A binder for this site on a peptidoglycan-binding protein from Rhodospirillales has to cover a chemically mixed surface. Greasy and aromatic side chains lie among acids and amides on the target's helices, with basic residues on a neighbouring loop, and any polar group that gives up its water needs a partner in return. All structures and effects described here are computed, not measured.

The target sequence is: MNRSLFAAFLAATAFAAPAYAACPTDSMTPDMYFAYVEGIQKTLTEQGFRPGVIDGKIGPNTRSAIRAYQKAAKLPVDGCPTQELLDHINFSQPKVYGPGKR

The starting minibinder, 63 residues long, is: MSIKKIIKLIRKLILLLRKIIKEIFGALLPPEELEKIEMSLLEFETKTNQPLRKIERKIEESQ

The predicted pose of the binder on its target:
């Protein structure tokens, strides 16, 4: 099974390195992307992770906080600010809290 | 009925509301306007879940 994703590895937004894919931010417009990142930053801050400034921009602190949440929640640790991630934070039953909140 | 069960029910109702609103406006609006509705729902869902999450955490810490 050699889908276009497989054969192409051209998923670089300029088709980055082989075996790497951009985060699955599918058909998100820039406005939707910023809304999800901002929401993720807000909810991670409330749960004791430290994503940094809540500005809707994916930076190193935000990626680190996303990965920390994903690791604690036993999700694939990819650091991507997806709708699925925010839905998990908002709606699943988490026993997932960062060290900065009690 | 326990507080944890009430919070689960509230979350189910929020998801149902999201589904109904998207179905109604998905049939009526062009994609650009539908996107604005989706962003407003995202903000509402995030703001509503924050206090519920805090209550859940306090209940778990006291157990």
């Amino acid at each position: 099974m050699n889908r276009s994703l497989f054969a192409a590895f051209l998923a670089a937004t300029a088709f980055a390195a082989p075996a790497y894919a951009a985060c699955p931010t599918d058909s998100m417009t820039p406005d939707m992307y910023f809304a999800y990142v901002e929401g993720i930053q807000k909810t991670l801050t409330e749960q004791g992770f430290r994503p940094g400034v809540i500005d809707g921009k994916i930076g190193p602190n935000t990626r680190s906080a996303i990965r920390a949440y994903q690791k604690a929640a036993k999700l694939p640790v990819d650091g991507c600010p997806t709708q699925e991630l925010l839905d998990h934070i908002n709606f699943s039953q988490p026993k997932v809290y960062g060290p900065g909140k009690r | 009925m326990s507080i944890k069960k009430i919070i689960k029910l509230i979350r189910k109702l929020i998801l149902l509301l999201r589904k109904i609103i998207k179905e109604i406006f998905g049939a009526l609006l062009p994609p650009e306007e539908l996107e604005k509705i989706e962003m407003s729902l995202l903000e509402f869902e995030t703001k509503t879940n924050q206090p519920l999450r805090k209550i859940e955490r306090k209940i778990e810490e006291s157990q």

The binder engages through two helices. On the first, R11, I14 and L15 gather around target F91, and R18 forms a salt bridge with target D87. The second runs from target T29 and M32, past N90 and E46, to the loop carrying Y97. Each mutant is built on the running best, initially the starting design, and every swap is in the binder.

With the running best as the baseline, E38->Q keeps predicted affinity about level. On the second helix, glutamate and glutamine alike only graze target M32, so neutralizing this charge seems to matter little. The swap is not kept.

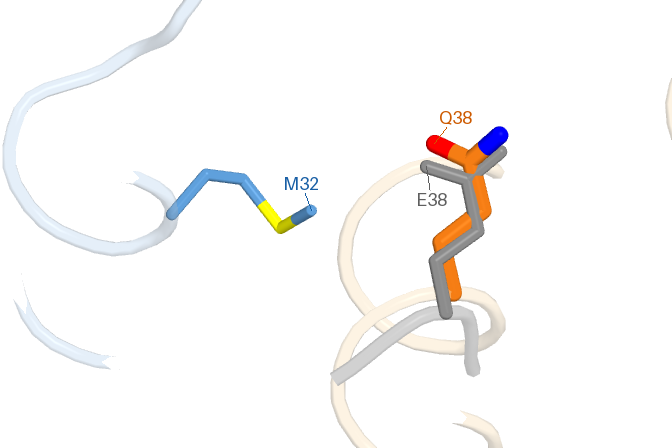
E38->Q beside target M32, with the old side chain gray, the new one orange and target residues blue. These views use one predicted model apiece and draw its polar contacts as dashes; the text goes by what most predictions agree on, which may be fewer bonds.

With E45->A in place, predicted binding falls, and the complex can no longer be modelled reliably. Binder E45 lies against target F91, close to the like charge of target D87. Alanine removes that apparent repulsion, but the lost contact with the ring may cost more. The glutamate stays.

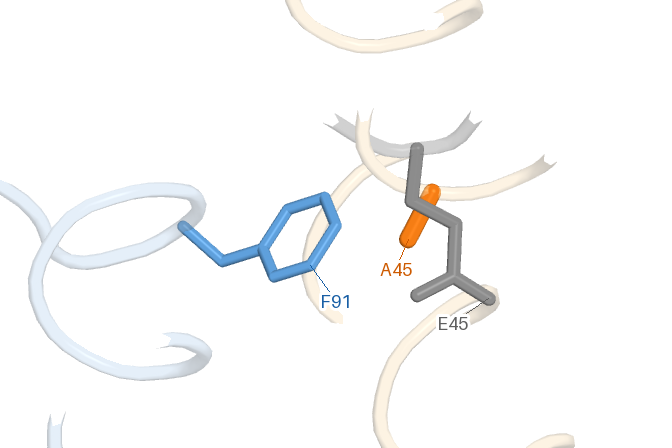
E45->A near target F91.

L42->I/T46->A/E61->Q leaves a weaker predicted binder with no dependable placement, and is dropped. Before the swaps, binder L42 rests on target A35, Y36 and L86, binder T46 hydrogen-bonds to target N90, and binder E61 only brushes target R102. Trimming the threonine could leave a gap, but the three effects cannot be separated.

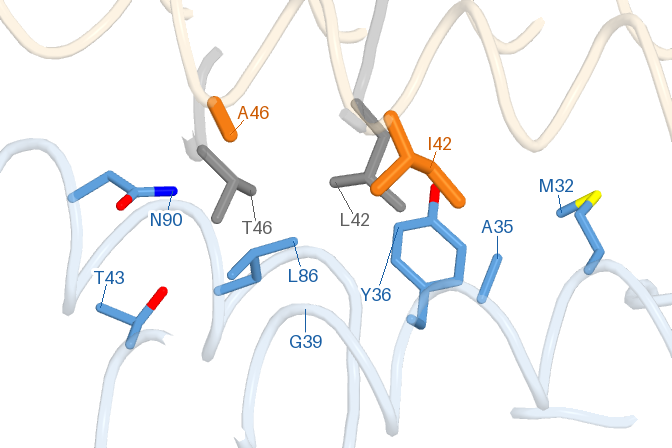
L42->I/T46->A among target A35, Y36, L86 and N90.

K8->D/L42->I/E56->D: predicted binding improves over the running best. On the first helix, D8 largely withdraws from target Q93. On the second, I42 keeps only target Y36 of the leucine's partners, and D56 skims the target loop. Binder E38 now settles against target M32. These contacts do not explain the gain, though isoleucine is evidently acceptable at 42. All three swaps are carried forward.

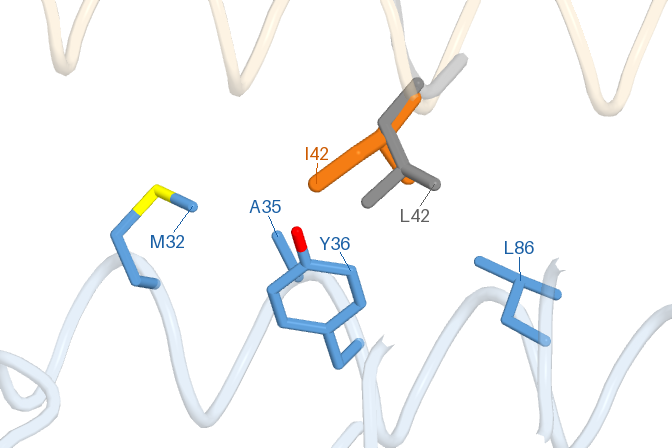
L42->I with target M32, A35, Y36 and L86.

Against this new baseline, I42->V/E45->P/E60->T sharply lowers predicted affinity and leaves the binding mode uncertain. The original residues touch target Y36, F91 and Y97 respectively, so the swaps disturb contacts with aromatic rings all along the site. Proline also lacks the backbone NH that a helix needs, and may distort the second helix. The mutant is discarded.

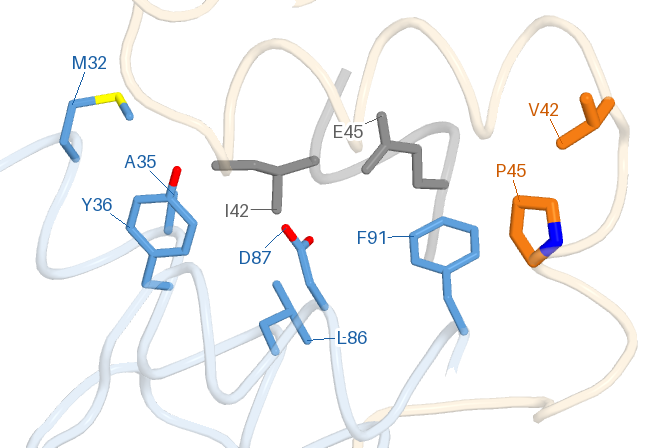
I42->V/E45->P laid onto the earlier design's pose, near target Y36, D87 and F91.

With E35->Q/T46->S/D56->N in place, modelled binding falls steeply, and no trustworthy pose emerges. Binder E35 hydrogen-bonds to target T29 and lies against M32, while binder T46 and D56 make only glancing contact in the running best. A weakened bond to T29 is one possible cause, but nothing isolates it. None of the swaps is kept.

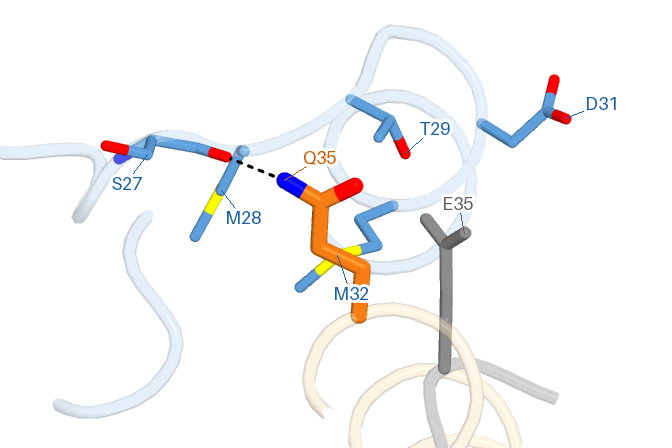
E35->Q near target T29, D31 and M32.

R18->M/R53->I/R57->Q leaves a much weaker predicted binder that cannot be placed with confidence. Binder R18 pairs with target D87, and binder R57 lies on target Y97. Binder R53 forms a salt bridge with target E46 and hydrogen bonds with Q47 and N90. Methionine and isoleucine can supply none of these polar bonds, which probably accounts for much of the loss. The arginines stay.

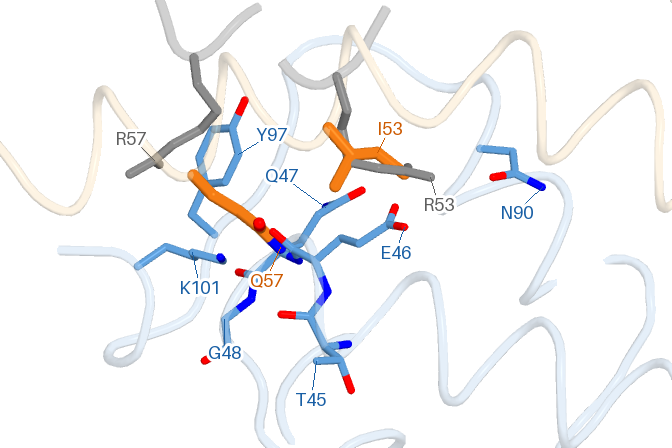
R53->I/R57->Q laid onto the earlier design's pose, near target E46, Q47, N90 and Y97.

T46->V: predicted binding improves over the running best. The threonine, by now without its hydrogen bond, sits loosely by target T43, L86 and N90. Valine has nearly the same shape, with a methyl for the hydroxyl, and nestles against target G39, K42, T43 and L86, while binder I42 gains target A35. The spot seems to suit a nonpolar branch, which the earlier alanine and serine both lack. Valine is carried forward.

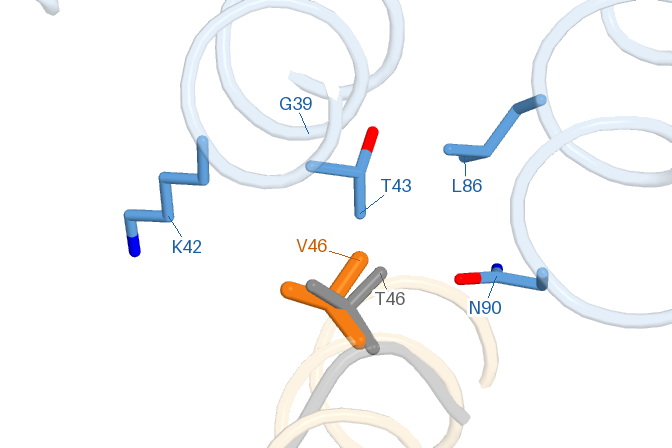
T46->V among target G39, K42, T43, L86 and N90.

Relative to the running best, R11->M/L15->W/R57->Y greatly lowers predicted affinity, and the pose becomes unreliable. Binder R11 and R57 hydrogen-bond to the backbone of target N90 and E46 respectively, and binder L15 helps cover target F91. The swaps remove both guanidinium donors and may crowd F91 with a bulky indole. The mutant is set aside.

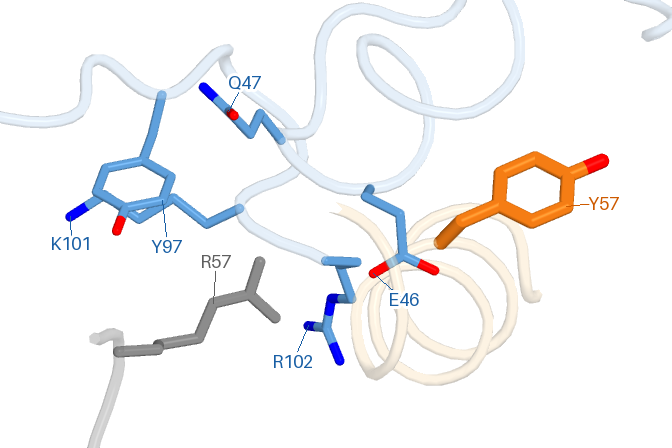
R57->Y laid onto the earlier design's pose, near target E46, Y97 and R102.

With E43->I/E45->D/N49->P in place, predicted binding drops steeply, with no well-defined complex. Binder E43 has no steady partner to lose. Aspartate at 45 keeps the charge near target D87 but shortens the reach toward F91, and proline replaces the asparagine resting on target N90. A disrupted helix is a plausible cause, and nothing is retained.

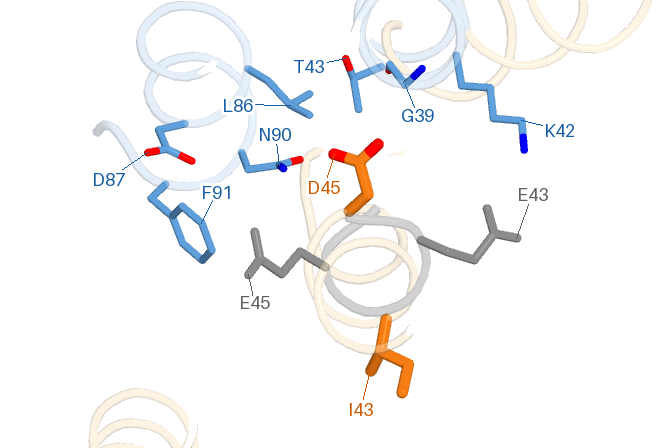
E43->I/E45->D laid onto the earlier design's pose, near target K42, D87 and F91.

E45->R/N49->L/R57->Q leaves a far weaker predicted binder, again without a credible placement. Arginine at 45 might seem a natural partner for target D87, but binder R18 already serves that acid. The mutant also sets a leucine by the polar target N90 and removes the arginine bonded to target E46's backbone. No one swap can be blamed, and all are dropped.

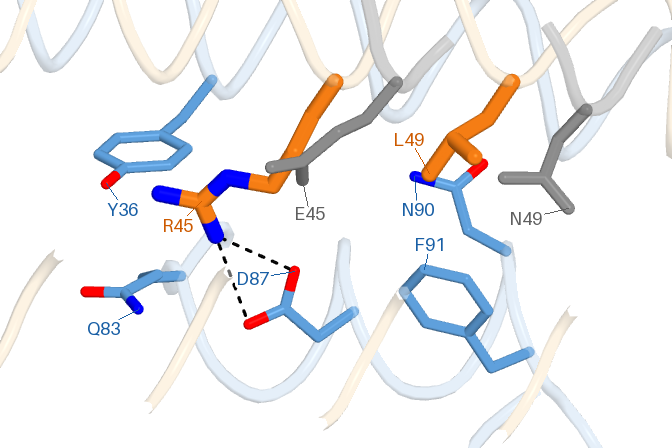
E45->R/N49->L near target D87, N90 and F91.

M39->I: modelled binding improves over the running best. Methionine at this second-helix position touches target D31 and M32, and isoleucine keeps both while adding target A35. A compact, branched side chain probably fits this patch more snugly and loses less freedom on binding. The swap is carried forward.

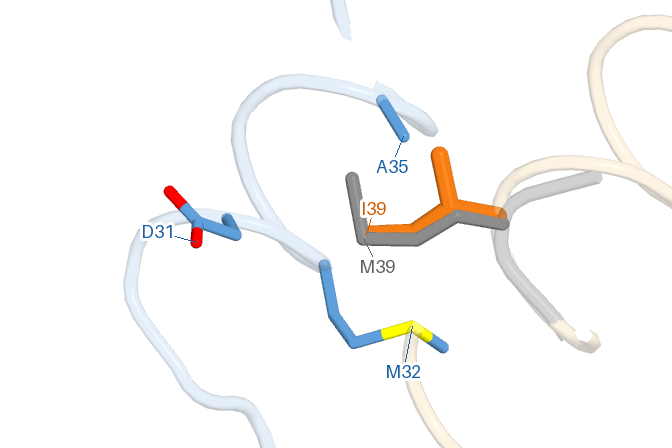
M39->I with target D31, M32 and A35.

Compared with the running best, K4->L lowers predicted affinity. Neither side chain, near the start of the first helix, makes lasting contact with the target, so the interface offers no explanation. Lysine is retained.

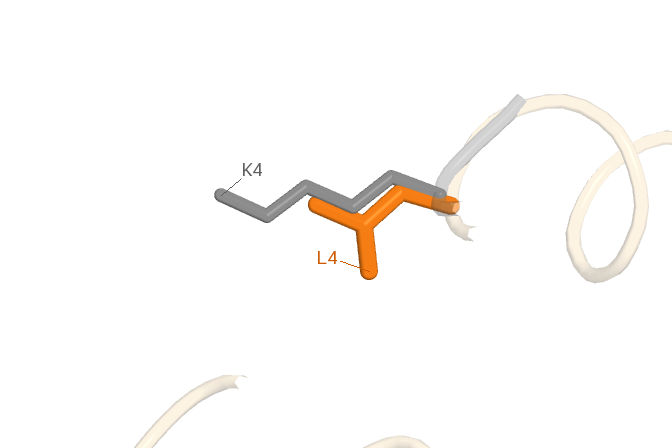
K4->L, with the old binder laid onto the new pose and no target residue close enough to draw.

With I6->K/I14->Q/Q50->I in place, predicted binding stays about level. Position 6 is off the interface, and Q14 still touches target F91. I50 stays against target E46 but loses the glutamine's hydrogen bond, while binder R57 gains a salt bridge to that acid. Gains and losses may cancel, and the running best is unchanged.

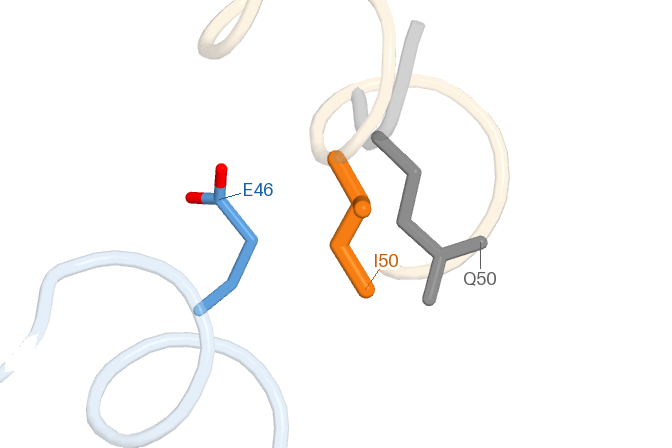
Q50->I beside target E46.

R53->H leaves a weaker predicted binder. Histidine preserves the hydrogen bonds to target Q47 and N90 but gives up the salt bridge with target E46 and the contact with T43. This lone swap suggests that arginine's reach and charge matter beyond those hydrogen bonds, even with target K95 nearby. Arginine stays.

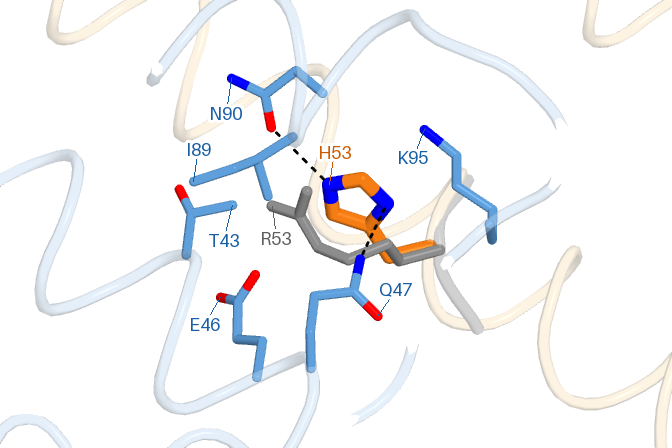
R53->H among target T43, E46, Q47, N90 and K95.

R53->F/D56->E/R57->M: predicted binding deteriorates sharply versus the running best. F53 lies against target E46, Q47 and K95 without bonding to them, E56 loosens from target K95, and M57 loses steady contact altogether. Binder Q50 also loses its hydrogen bond to target E46. Nonpolar bulk appears a poor substitute for this polar network, and the mutant is discarded.

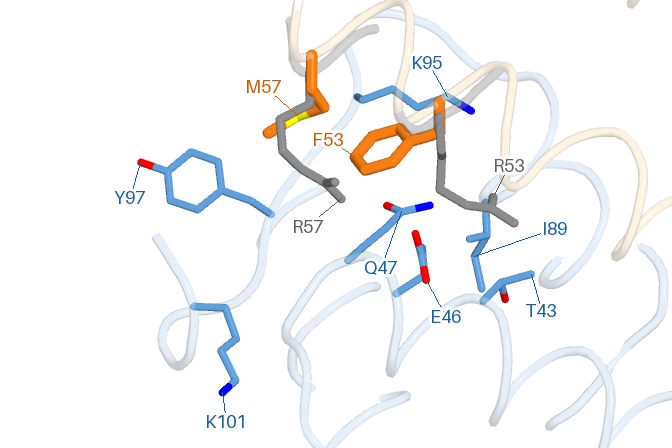
R53->F/R57->M near target E46, Q47, K95 and Y97.

Taking the running best as the baseline, R18->K/N49->T/D56->E greatly lowers predicted affinity. K18 keeps the salt bridge to target D87, E56 still touches target K95, and T49 adds a hydrogen bond to target N90 and contact with F91. Elsewhere, despite some further gains, binder V46, Q50 and R53 lose interactions with target L86, E46 and T43 respectively. The second helix may sit less well, though the contacts hardly explain so large a drop. The swaps are not kept.

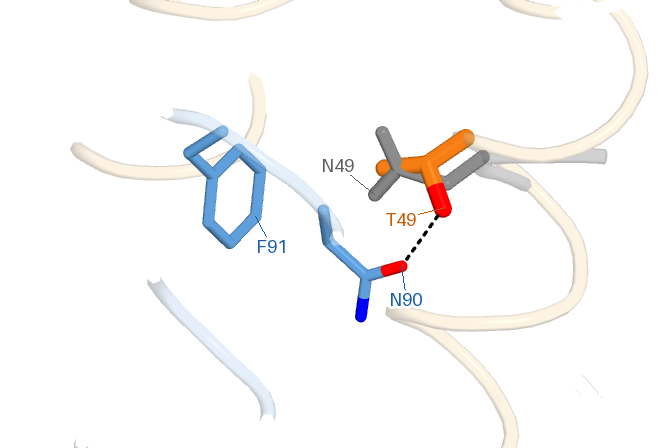
N49->T beside target N90 and F91.

With K5->E/L9->E/E38->K in place, predicted binding rises. Positions 5 and 9 on the first helix have no steady target contact before or after, and K38 lies against target M32 as the glutamate did. The cause may be charge balance or helix stability, since the contacts do not reveal it. All three swaps are kept.

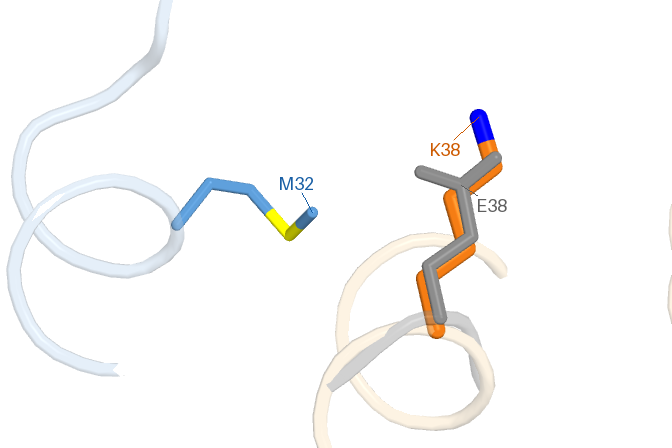
E38->K beside target M32.

This last mutant is the best design overall and is predicted to bind far better than the start, with a confidently modelled interface. It carries K5->E/K8->D/L9->E/E38->K/M39->I/L42->I/T46->V/E56->D.

Its sequence is: MSIKEIIDEIRKLILLLRKIIKEIFGALLPPEELEKIKISLIEFEVKTNQPLRKIDRKIEESQ

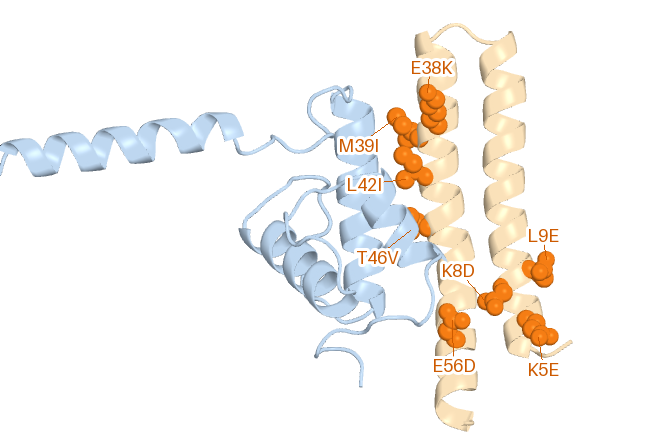
The final complex, with the target pale blue, the binder pale orange and side chains that differ from the start as orange spheres.

The predictions favor a binder with compact, branched nonpolar side chains at 39, 42 and 46, covering the target from M32 through A35 and Y36 to T43 and L86. Isoleucine at 39 and valine at 46 each help alone. Farther along the second helix they favor polar partners, most clearly arginine at 53, which reaches target E46, Q47 and N90. They also favor keeping glutamate at 45 against target F91, despite the nearby acid.

With less certainty, because these positions change only alongside others, they favor R11 and L15 around target F91, R18 at target D87, E35 at target T29, N49 at target N90 and R57 along the target's Y97 loop. Positions 14 and 50 appear more forgiving. The computed results argue against proline in the second helix, shrinking position 45 or 46, and trading interface arginines for nonpolar residues. Even away from the interface, as at position 4, a swap can carry a predicted cost.